Client: The target is the transcription antitermination protein NusB from Candidatus Lambdaproteobacteria: MPQLDRRQARTLAFLCQYQRQRLPGIAPAEEMLMSSTRIKPKNLEFAQNLLATVLSRQEEIDRLIQKHSSNWKQSRLLEPLNALLRVSIAELLAVEEVDDKVVFNEAIEICRAYVGEKSIKLLNGILHAVSQEVRSD

The starting nanobody is: EVQLVESGGGLVQAGESLRLSCAASGSIQNILLMGWYRQPPGKQREGVAAIVLEEIIVYAESVKGRFAISKANAKNTVYLQMNSLRPEDTAVYYCKVLERQYFYWGQGTQVTVSS

Consultant: Every structure and outcome here is a computed prediction, and none has been confirmed by experiment.

Client: Numbering each chain sequentially, what does Q101E in the binder's CDR3 do?

Consultant: Q101 lies against target Y18 and P80 and hydrogen-bonds to the backbone of Y114 and V115, while its own backbone also bonds to Y18. Predicted binding is sharply reduced. The model cannot place this mutant reliably, so its contacts are unknown. Glutamate lacks glutamine's side-chain hydrogen-bond donor, and its charge may be costly in a partly buried spot.

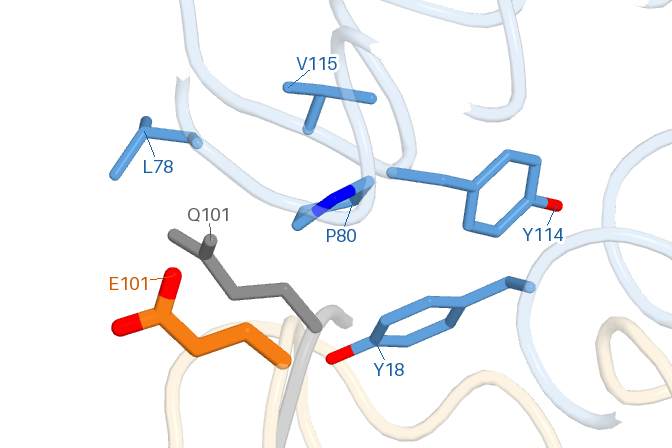
Q101E near target Y18, P80, Y114 and V115, with the old side chain gray, the new one orange and target residues blue. The close-ups each come from a single predicted structure, whose polar contacts are dashed; the text goes by what most predictions agree on, which may be fewer bonds.

Client: What about Q101E together with L32M?

Consultant: Binder L32, in CDR1, rests on target L15 and Y114, and Q101 makes the bonds just described. The pair ranks worse than the starting design, which remains the working design. The drop is smaller than with Q101E alone, so methionine may soften it, but without a dependable structure I cannot say how.

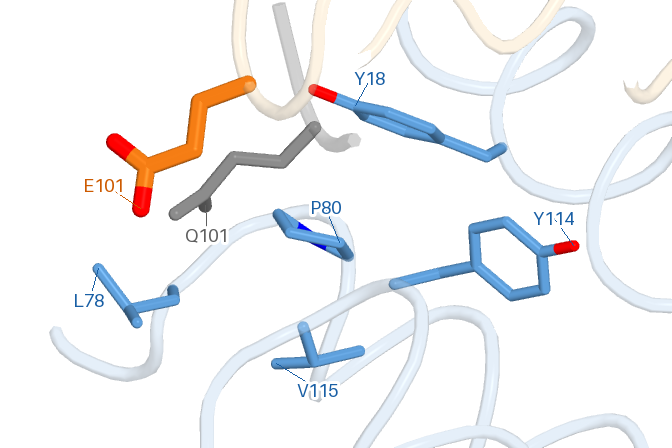
The Q101E swap of this pair, with target Y18, P80, Y114 and V115.

Client: And L33I, next door in CDR1?

Consultant: Binder L33 only grazes target L15 and Q19. The modelled interface deteriorates greatly, leaving no clear binding arrangement. Such light contacts don't explain the loss, though isoleucine branches closer to the backbone and might disturb the loop.

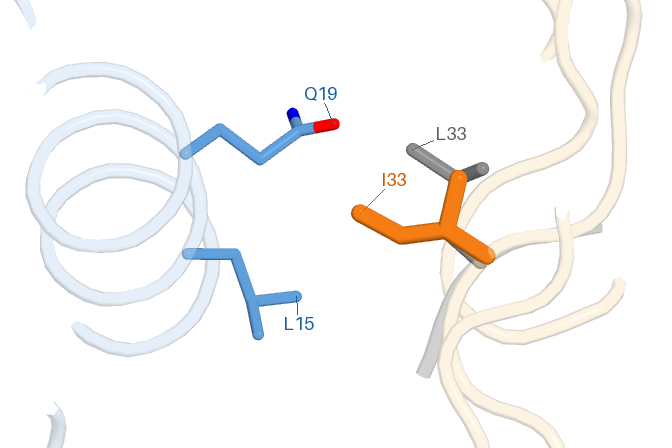
L33I beside target L15 and Q19.

Client: How does L32V with F103Y fare?

Consultant: L32 covers target L15 and Y114, while F103, in CDR3, lies across target Y18, Q19, R22 and L23. This mutant is far less likely to bind, by the model, and its placement is uncertain. Valine shortens one hydrophobic contact and tyrosine adds a hydroxyl to the other, so either could be responsible.

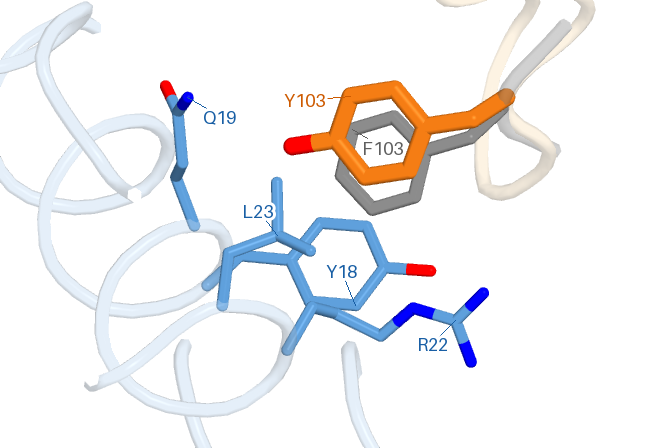
F103Y with target Y18, Q19, R22 and L23.

Client: What happens with L32N alone?

Consultant: That replaces the leucine touching target L15 and Y114, and it is expected to reduce affinity substantially. No trustworthy complex emerges. Asparagine is close to leucine in size, but its polar amide is probably a poor partner for this greasy patch.

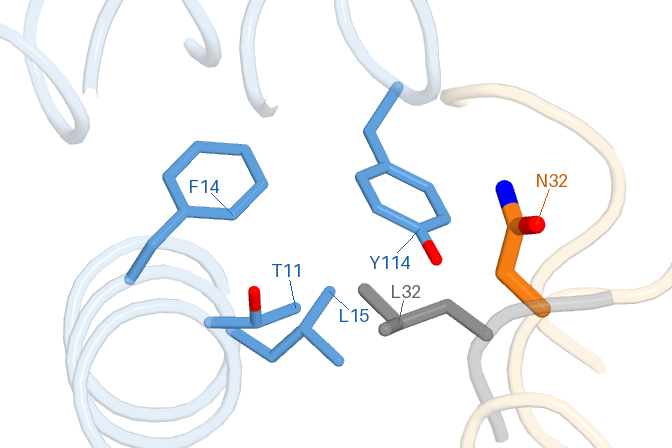
L32N among target T11, F14, L15 and Y114.

Client: Suppose Q29S is combined with Q101K?

Consultant: Binder Q29, in CDR1, has no consistent contact with the target, whereas Q101 is hydrogen-bonded along target Y114 and V115. The mutant ranks far worse and has no settled position. The swaps aren't separated, but lysine is the likelier cause: together with the glutamate result, it suggests that this site prefers a neutral amide to either charge.

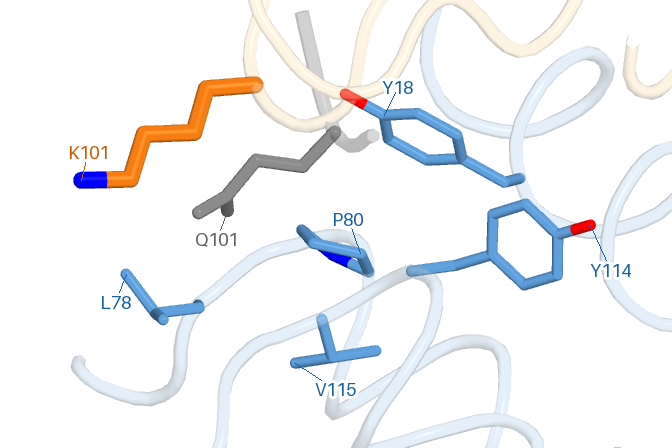
Q101K near target Y18, P80, Y114 and V115.

Client: What does V58P do in CDR2?

Consultant: V58 sits against target M32 and S36. Predicted binding is reduced, and the new contacts can't be read with confidence. Proline removes a backbone NH and restricts the chain, which may distort the strand where neighbouring binder Y59 hydrogen-bonds to target S35.

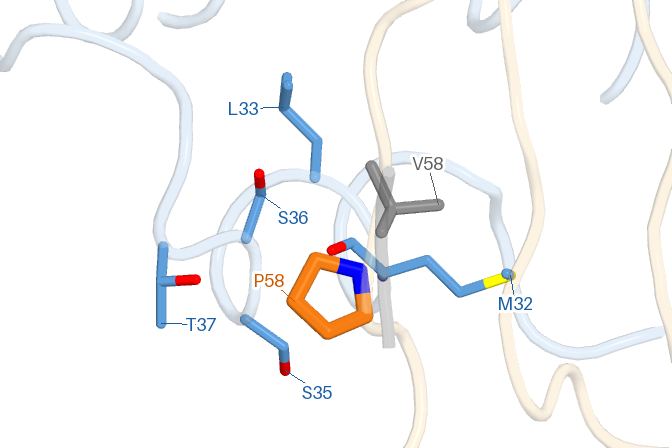
V58P laid onto the earlier design's pose, with target M32, L33, S35 and S36.

Client: How about L32W with F103R?

Consultant: These replace the binder's leucine on target L15 and Y114 and its ring on target Y18, Q19, R22 and L23. By the model, the mutant is much less likely to bind, and it finds no convincing fit. Tryptophan may be too bulky, and arginine would bring a positive charge near target R22, but their effects can't be told apart.

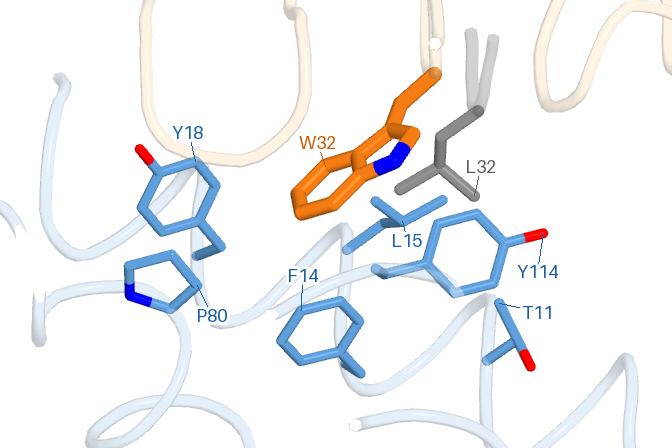
L32W with target T11, F14, L15, Y18 and Y114.

Client: And F103I by itself?

Consultant: F103 spreads over target Y18, Q19, R22 and L23. With isoleucine the modelled interface deteriorates, and the binder's position is in doubt. Hydrophobicity alone seems insufficient here, and phenylalanine's flat, nonpolar ring may cover these side chains best.

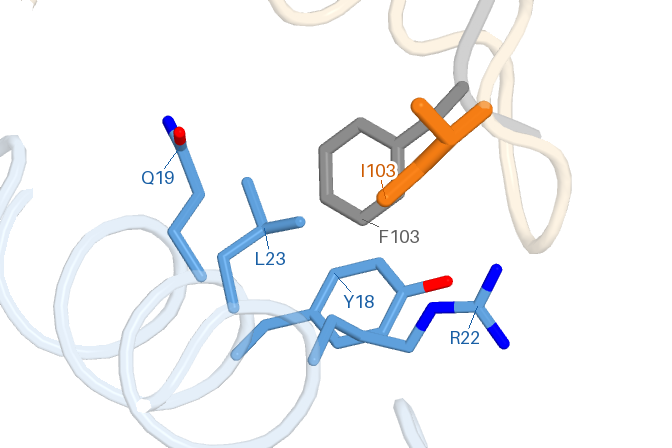
F103I beside target Y18, Q19, R22 and L23.

Client: What about L53F and I57R, both in CDR2?

Consultant: L53 leans on target Q8 and T11, and I57 just brushes target S36 and R38. The pair ranks worse, with no reliable structure to inspect. The ring could crowd the target helix, or the arginine could be repelled by R38, and neither swap appears alone.

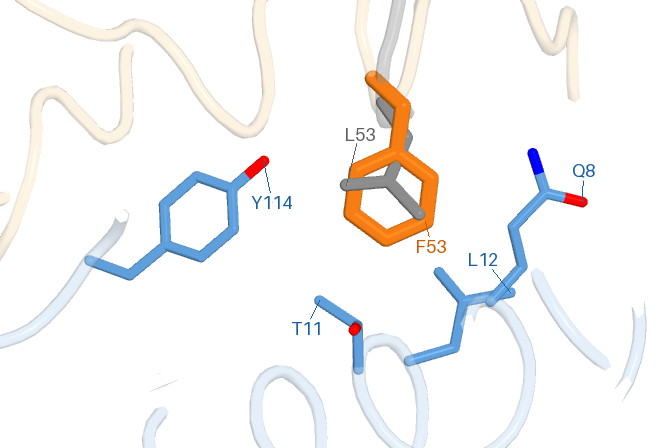
L53F with target Q8, T11, L12 and Y114.

Client: What comes of N30Y in CDR1?

Consultant: N30 hydrogen-bonds to the backbone of target A113 and touches Y114. The swap is expected to reduce affinity greatly. The model offers no firm geometry, but the much longer tyrosine probably cannot reproduce asparagine's short-range bond.

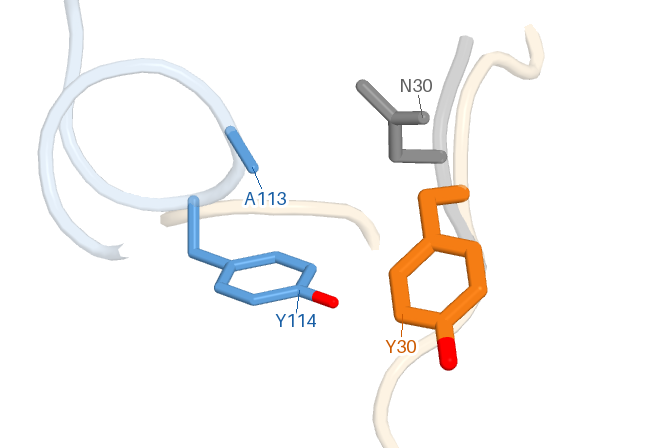
N30Y beside target A113 and Y114.

Client: And L98F in CDR3?

Consultant: L98 makes only glancing contact with target L15 and Y18. Predicted binding is improved, and this mutant becomes the working design. F98 nestles against target F14, L15, Y18 and Y114. Elsewhere, binder L32 gains contact with target T11 and binder Y37 gains a hydrogen bond to target Q19, while binder F103 loses touch with target L23. The ring likely fills an aromatic-lined hollow that leucine left partly empty.

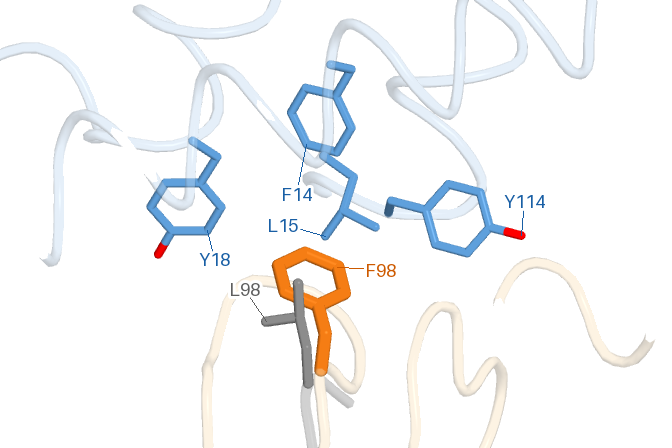
L98F among target F14, L15, Y18 and Y114.

Client: With F98 in place, what does L32I do?

Consultant: Binder L32 now touches target T11, F14, L15 and Y114. The mutant ranks far worse than the working design and cannot be positioned with any certainty. Isoleucine has the same size and a similar greasiness, so shape probably matters, with branching next to the backbone unwelcome here.

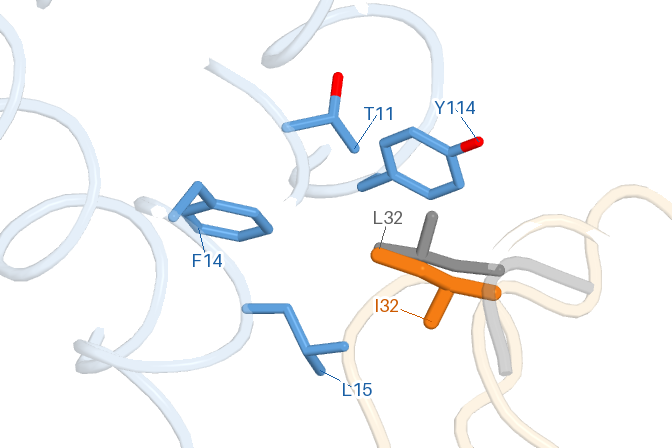
L32I with target T11, F14, L15 and Y114.

Client: How does V58I with K96H fare?

Consultant: In the working design, binder V58 contacts target M32 and L33, and K96, in CDR3, hydrogen-bonds to target Q19. The modelled interface improves greatly, so both swaps join F98 in the working design. I58 keeps the same partners, while H96 gives up the bond and only skims target Q19 and L23. Isoleucine may fill its hydrophobic patch more fully without proline's backbone constraint, and histidine may spare the cost of burying a charge. The contacts don't account for so large a gain, and neither swap can be credited alone.

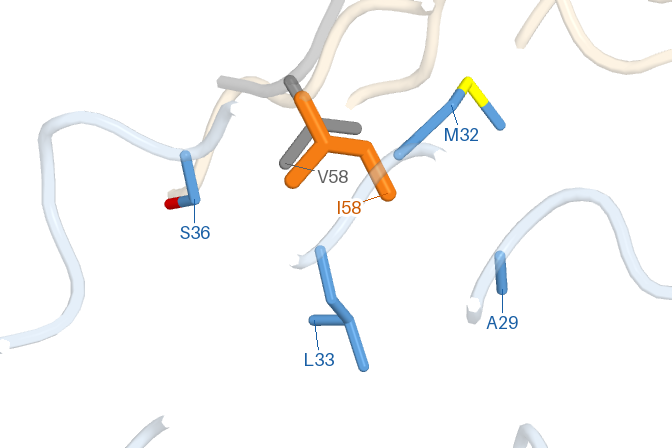
V58I with target A29, M32, L33 and S36.

Client: What about L32F on that background?

Consultant: L32 still sits among target T11, F14, L15 and Y114. Predicted binding is heavily reduced, and no well-defined complex appears. The ring may not fit a space bordered by the same target residues that binder F98 uses. Across the variants, this site seems selective for shape as well as hydrophobicity.

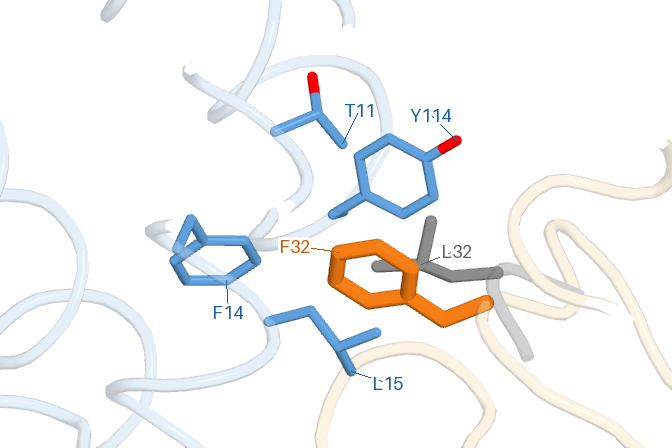
L32F among target T11, F14, L15 and Y114.

Client: And V52G in CDR2?

Consultant: V52 rests against target L12. The mutant is far less likely to bind, by the model, and its orientation is unresolved. Glycine removes the hydrophobic side chain and may also loosen the loop that presents binder L53.

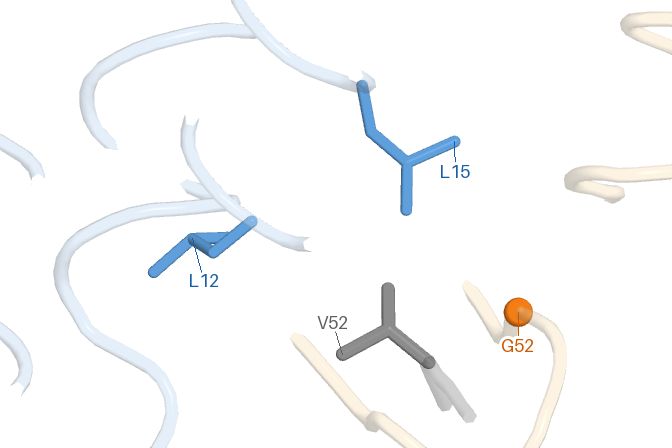
V52G beside target L12 and L15.

Client: Which design comes out best overall?

Consultant: The one carrying V58I, K96H and L98F. It ranks far better than the start, though its predicted interface is only moderately confident. Its sequence is: EVQLVESGGGLVQAGESLRLSCAASGSIQNILLMGWYRQPPGKQREGVAAIVLEEIIIYAESVKGRFAISKANAKNTVYLQMNSLRPEDTAVYYCHVFERQYFYWGQGTQVTVSS

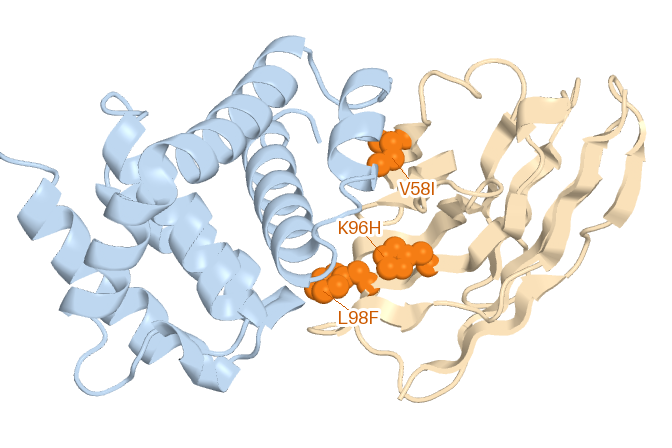
The whole final complex, with the target pale blue, the binder pale orange and the side chains that differ from the start as orange spheres.

Client: So what does this target want from a binder?

Consultant: The predictions favor close hydrophobic coverage of the helical surface formed by target F14, L15, Y18 and Y114. On the binder, that means phenylalanine at 98 and leucine at 32, flanked by leucine at 33 and phenylalanine at 103. In CDR2 they favor aliphatic side chains: V52 and L53 over target L12, and I58 on target M32 and L33, with I58 supported only in combination with H96.

They also favor neutral amides at binder 30 and 101, bonding to the target backbone from A113 to V115. Binder Y37 supplies a hydrogen bond to target Q19, whereas the one from K96 appears dispensable.

The swaps to avoid, by the model, are a charge at 101, a polar, aromatic or beta-branched residue at 32, isoleucine at 33 or 103, tyrosine at 30, glycine at 52 and proline at 58. The one gain traceable to a single swap comes from enlarging a side chain that only just reached a hydrophobic patch.